# Minibinder variants against an AAA-type ATPase core

The target was an ATPase AAA-type core domain-containing protein, possibly a single domain of it. The site covered largely hydrophobic strands and their neighboring helices and loops.

Target sequence: MTQLVTAAFEEAFNQASKFKSASGPARGGVILLVDEADALAQSRESDQMHHEDRAGVNAFIRGIDRLANARLPITVIMCTNRLNALDPAVRRRAADILEFQRPDDNQRSHILTQSFSEIGFRSSDLQELVLATGKSAKGYGFTYSDITQRLIPTIILDAYPNKSIEASRAIQIAKAMSATPPFNDK

Starting minibinder, 68 residues: MRIIEFKGDPEEAIAAVLREALKKGYVLVLVPHSELAKISSAGPSDDPDDPDALVVRFTNGSEVRVRR

Modelled complex:
């Protein structure tokens, strides 16, 4: 873990260095993308963290600091759906923390209409689905992935193979399904 | 960890990477003090013709739209 993290930062540093020579704005650069950043840089305050995992988090923090001091055209982009699981020192080094906005009523209506209008759902049924997936019903609304990867497939598979897809059942499924929380504690 | 080299405008490169990361629901951006454009917001488009597009806005006022 630690050796892989250090090697990744060293390689990113070396690649970014070739873009530094230009005067004025950089003509290129490097993005270090850390997908599932909560797996790499989990909070060191966790009771369940192993000794080697803490060393990996420390190496990650050192890598960030090294790149910040190097004045290179490089940035680190971290992706997580578990922001609160990230180590606080990692979060503090973020220049910006972006939460993708969830679809609003119109955006959810568009997605749901695309999926179900050919099956014959009425406008009132689609409006009920929009409400059932929104923040007034859930406290926070469904994400795009909640709708496209969880809700719609569940509705289709609930009817397969023996039944037609029925709007009342789809609405029931939507009301029962939990939205992905924005700041889930694990 | 992926190392992504780009040529050209940093804003467009950052926006393209964020589009690939959209599935996770959140993005943390670490921009060192010196050399690349800073993101001010990112999220789905409000364009009724392309509601799935990612719109990325930067602190210098520029905006990049990327399609899923």
């Amino acid at each position: 873990m630690t050796q892989l993290v250090t090697a990744a930062f060293e390689e990113a540093f070396n690649q970014a260095s070739k873009f530094k020579s230009a005067s004025g704005p950089a003509r290129g650069g490097v993005i270090l993308l850390v997908d599932e950043a909560d797996a790499l840089a989990q909070s060191r305050e966790s009771d369940q963290m192993h000794h080697e995992d803490r060393a990996g988090v420390n190496a990650f923090i050192r890598g960030i600091d090294r790149l910040a001091n190097a004045r290179l055209p490089i940035t680190v982009i971290m992706c997580t759906n578990r922001l609160n699981a990230l180590d606080p020192a990692v979060r503090r080094r973020a220049a910006d923390i972006l939460e993708f906005q969830r679809p609003d009523d119109n955006q959810r209506s568009h997605i749901l209409t695309q999926s179900f209008s050919e099956i014959g759902f009425r406008s009132s049924d689609l409006q009920e689905l929009v409400l059932a997936t929104g923040k007034s019903a859930k406290g926070y609304g469904f994400t795009y992935s909640d709708i496209t990867q969880r809700l719609i497939p569940t509705i289709i598979l609930d009817a397969y193979p023996n039944k037609s897809i029925e709007a009342s059942r789809a609405i029931q499924i939507a009301k029962a399904m939990s939205a992905t929380p924005p700041f889930n504690d694990k | 960890m992926r190392i992504i080299e780009f040529k050209g405008d940093p804003e467009e490169a950052i926006a393209a990477v964020l589009r690939e990361a959209l599935k996770k629901g959140y993005v943390l951006v670490l921009v060192p003090h010196s050399e690349l454009a800073k993101i001010s917001s990112a999220g789905p488009s409000d364009d009724p013709d392309d509601p799935d597009a990612l719109v990325v806005r930067f602190t210098n006022g520029s905006e990049v739209r990327v399609r899923r």

Every structure here was computed, and every verdict on binding came from prediction rather than measurement. Each round mutated the best design so far, called the reference. Target residues are labelled as such; all others are the binder's.

## Round 1

I to V at position 14 with L to G at position 18 was predicted to be harmful, and the start remained the reference. In the binder's helix, L18 had rested against target I77, whereas glycine only grazed target F100. V14 now met target I77, but probably could not offset the lost side chain and glycine's tendency to loosen helices.

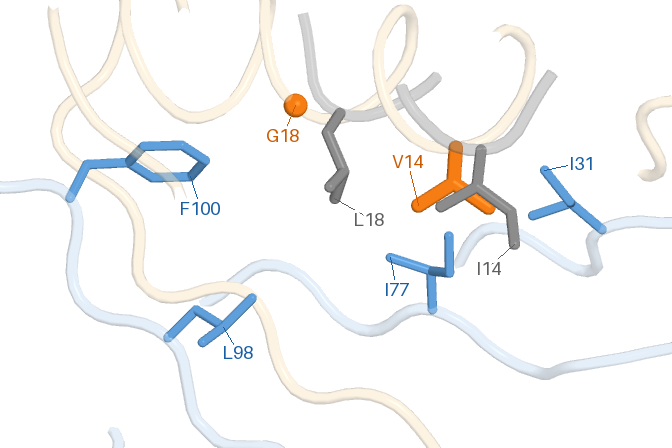
I to V at position 14 and L to G at position 18, with old side chains gray, new ones orange, and target I31, I77, L98 and F100 blue. Dashes in these pictures mark polar contacts in a single prediction; the description keeps to bonds found in a majority of the models.

## Round 2

I to H at position 4 and V to P at position 31 were together predicted to be neutral, and were not kept. H4, in the first strand, lost contact with target L33 but preserved the backbone hydrogen bond to target I31, which may explain the tolerance. Loop residue P31 settled against target A95.

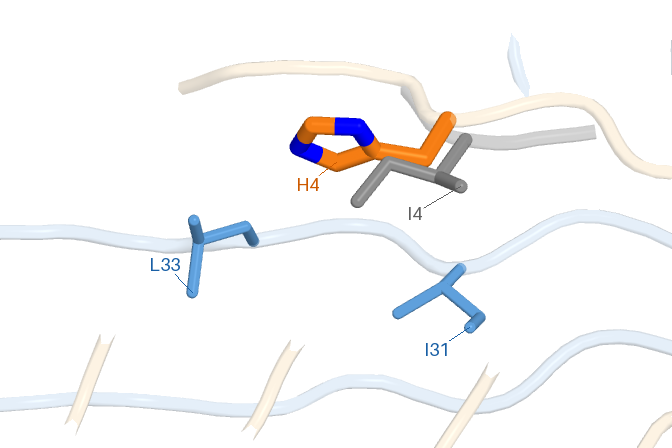
I to H at position 4, beside target I31 and L33.

## Round 3

P to E at position 44 left predicted affinity about level, so the reference stood. Proline in the third strand had leaned on target Y144, which glutamate hardly reached. That contact apparently mattered little in this pose.

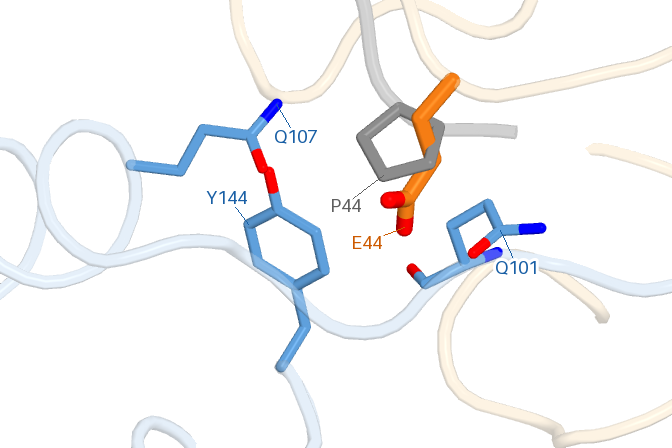
P to E at position 44, near target Q101, Q107 and Y144.

## Round 4

With F to L at position 6 and E to D at position 35, the modelled interaction got stronger, and both mutations entered the reference. L6 retained phenylalanine's contacts along target G28 to I31. The shorter acid at loop position 35 left target R71, L72 and P73 for target P25 and a hydrogen bond to the backbone of target A26. This round alone could not assign the credit.

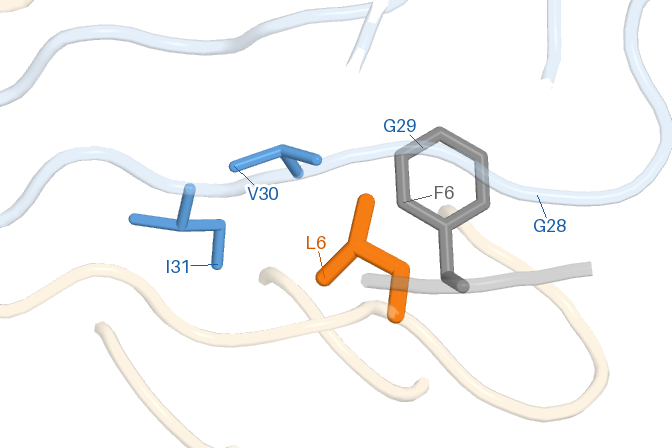
F to L at position 6, along target G28, G29, V30 and I31.

## Round 5

L to F at position 22 with V to D at position 27 increased predicted affinity, giving a new reference. The pose shifted. Helix residue F22 kept leucine's contact with target F100 and added target Y144, grouping aromatic rings together.

In the following loop, V27 had touched target I77 and C79 and paired with the backbone of target L98. D27 instead made backbone hydrogen bonds to target N81 and F100 and also bonded to target T143. These polar surroundings plausibly suited aspartate despite the nearby negative charge of target D146, though neither mutation was tested alone.

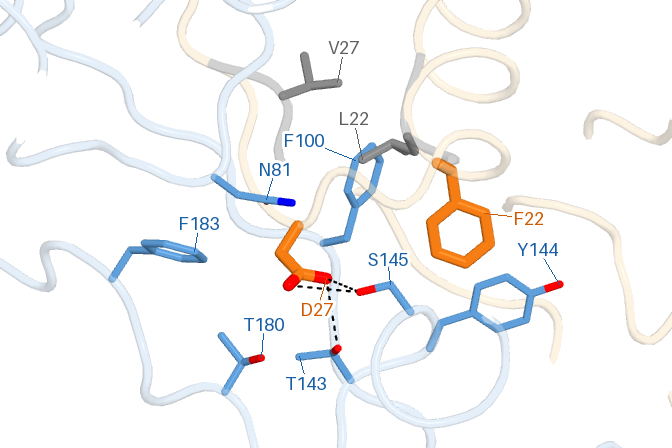
V to D at position 27 and L to F at position 22 near target N81, F100, T143 and Y144, with the old binder laid onto the new pose.

## Round 6

Y to Q at position 26 plus L to D at position 28 was computed to be unfavorable and was dropped. Q26 lost tyrosine's hydrogen bonds to target D35 and E36. In the second strand, L28 had nestled among target T80, L83, I97, E99 and F183. Aspartate kept the backbone pairing but shed most of that packing, and was probably repelled by target E99.

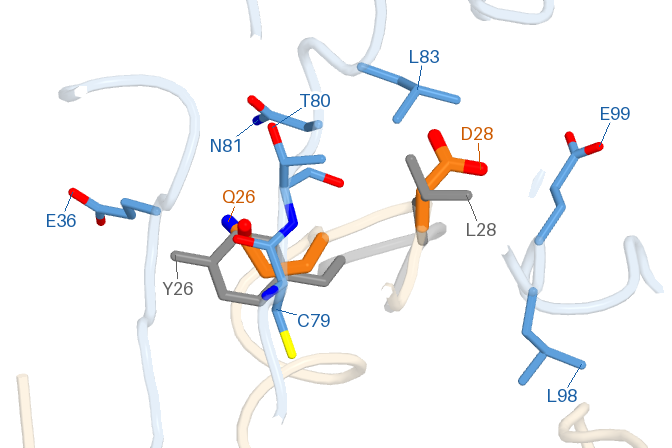
L to D at position 28 and Y to Q at position 26, among target E36, T80, L83 and E99.

## Round 7

After I to F at position 4 and L to E at position 28, predicted affinity decreased, and the reference stayed. F4 still contacted target L33 and added packing with target I31. E28, like aspartate before it, lost hydrophobic contacts and approached target E99. The repeated pattern suggested that an acid was a poor match here.

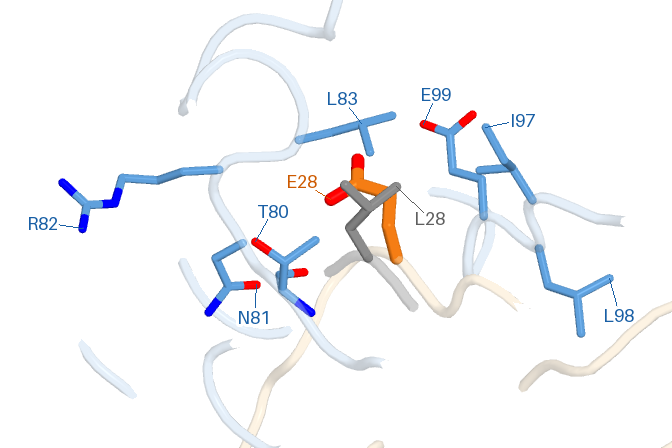
L to E at position 28, near target T80, L83, I97 and E99.

## Round 8

A to D at position 13 with L to Y at position 54 was predicted to be harmless, but was not adopted. Position 13 stayed at the fringe, near target I31. In the fourth strand, Y54 extended leucine's contact with target F100 across target L98 to Q101. Losses at M1 and I3 may have cancelled that gain.

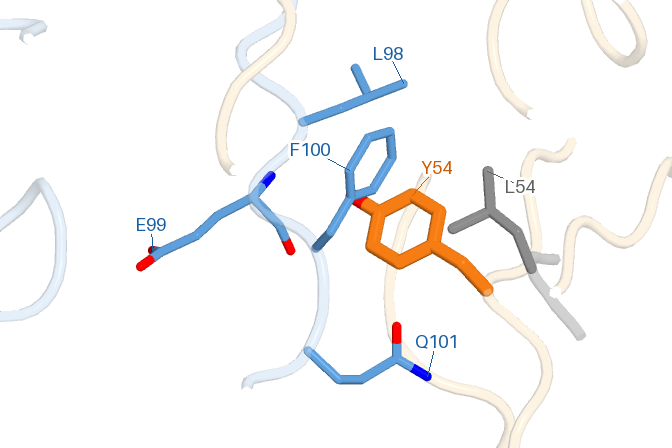
L to Y at position 54 beside target L98 to Q101, with the old binder laid onto the new pose.

## Round 9

V to W at position 17 weakened the modelled interaction and was discarded. From the helix, valine had fitted against target I31, L33 and I77; tryptophan held only target L33. Its bulky ring was probably too large for this hydrophobic patch.

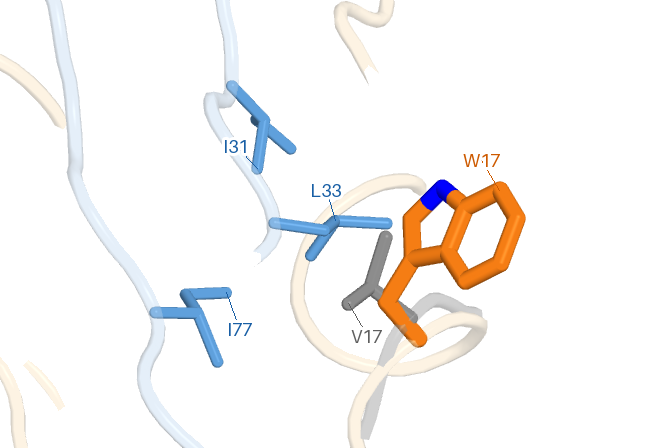
V to W at position 17, facing target I31, L33 and I77.

## Round 10

I to W at position 14 and G to P at position 25 were jointly predicted to be strongly deleterious, and neither was retained. W14 pressed on target I77, which isoleucine had only skimmed. The G25 backbone had bonded to target N81 and S145, and proline lost the latter bond. Proline lacks an amide hydrogen and restricts the backbone, so it may have strained this loop, although the tryptophan could also have contributed.

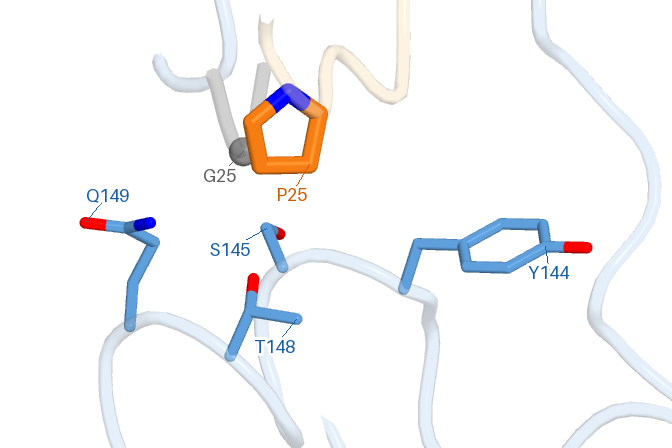
G to P at position 25, near target Y144, S145 and Q149.

## Round 11

L to Y at position 6 with L to W at position 30 made little difference to predicted affinity, leaving the reference in place. Y6 added contact with target V30. W30 kept its backbone pairing with target M78 and traded target L83 for target L86, V90 and R93. There seemed to be room for a large ring, but no net benefit.

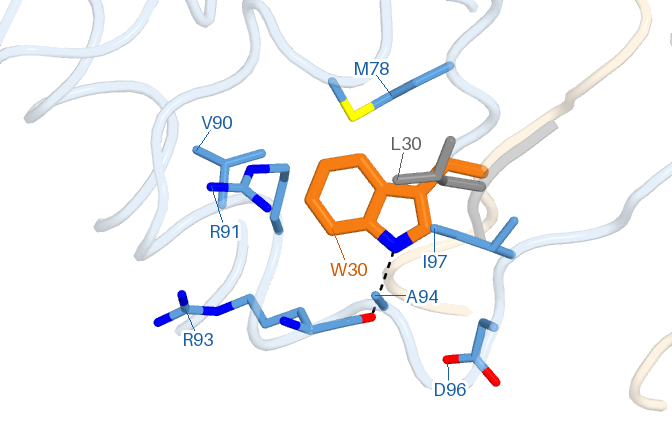
L to W at position 30, among target M78, V90, R93, A94 and I97.

## Round 12

L to F at position 6, restoring the starting residue, was predicted to be beneficial and joined the reference. Phenylalanine regained target V30, and G8 formed a backbone hydrogen bond with target R27. The tyrosine variant had made these contacts too, so its hydroxyl or the accompanying W30 may have offset them. The result also hinted that D35 had driven the gain in round 4, albeit in a different pose.

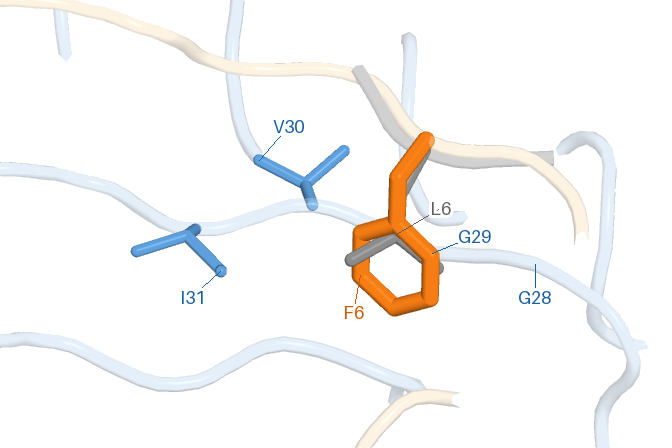
L to F at position 6, along target G28 to I31.

## Round 13

L to M at position 54 was computed to be unfavorable and was set aside. Methionine kept target F100 and added target L98, so its own contacts did not explain the decline. Elsewhere, G25 lost its bond to target S145.

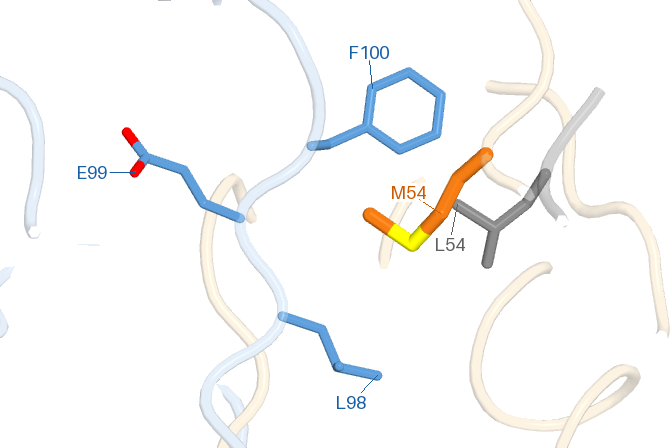
L to M at position 54 near target L98, E99 and F100, with the old binder laid onto the new pose.

## Round 14

With M to V at position 1 and V to E at position 29, predicted affinity decreased sharply, and the reference was unchanged. M1 had filled a pocket lined by target V5, A8, F9, L32, V34, L40 and F60; the shorter valine reached only target L32 and V34. E29 kept its backbone pairing with target L98 but put a charge beside target C79 and F100. Both an underfilled pocket and an acid in nonpolar surroundings were plausible costs.

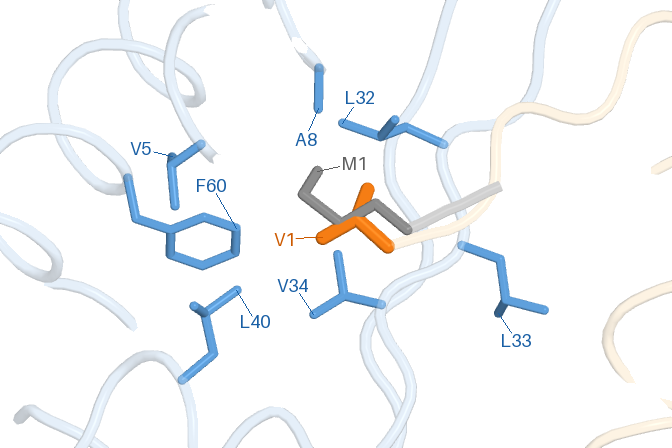
M to V at position 1, among target V5, A8, L32, V34, L40 and F60.

## Round 15

D to W at position 9 with P to V at position 32 was predicted to be neutral and was not carried forward. W9 replaced a salt bridge to target R27 with packing against it. V32 kept proline's contacts with target I64, V76 and M78 and added a backbone hydrogen bond to target V76. These loop changes may have balanced, or each mattered little.

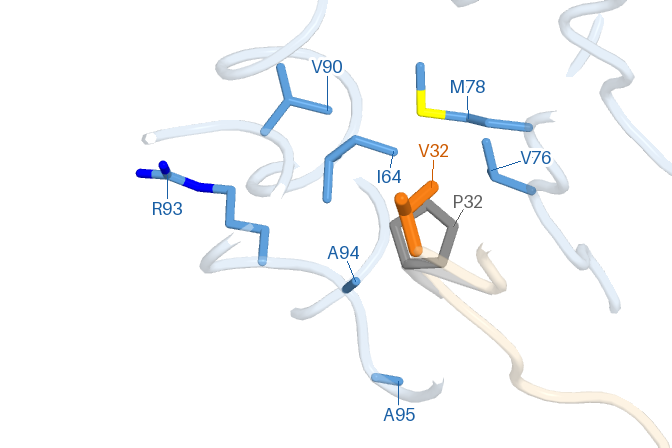
P to V at position 32, near target I64, V76 and M78.

## The final design

The best design was the reference from round 12, with a modelled interaction far stronger than the start's. It carried L to F at position 22, V to D at position 27 and E to D at position 35.

Final sequence: MRIIEFKGDPEEAIAAVLREAFKKGYDLVLVPHSDLAKISSAGPSDDPDDPDALVVRFTNGSEVRVRR

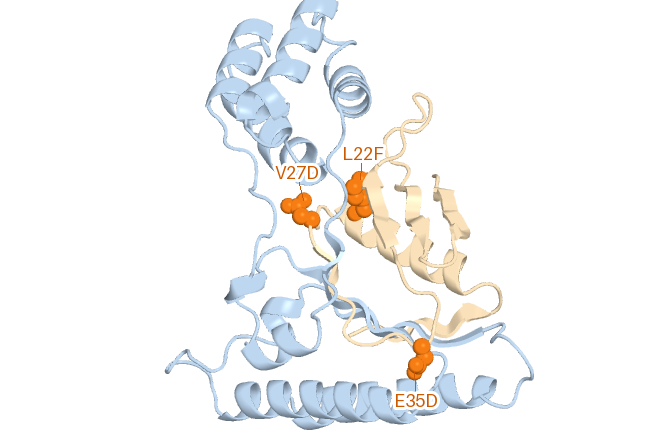
The whole final complex, with the target pale blue, the binder pale orange and side chains that differ from the start as orange spheres.

## What this target wants from a binder

The predictions favored backbone pairing with the target's strands, through binder positions 2, 4 and 6 and positions 28 to 30, supported by well-fitted hydrophobic side chains. These were a long methionine at position 1, phenylalanine at 6, compact valine at 17, leucine at 28 and valine at 29. They also favored an aromatic residue at 22 together with hydrogen-bonding aspartate at 27, a loop retaining G25 and Y26, and probably aspartate at 35.

Single mutations argued against tryptophan at 17 and methionine at 54. Paired mutations argued, less directly, against acids at 28 or 29, a short side chain at 1, glycine at 18 and proline at 25. Larger rings at 9, 30 and 54 were tolerated in the pairs tested, but brought no predicted gain.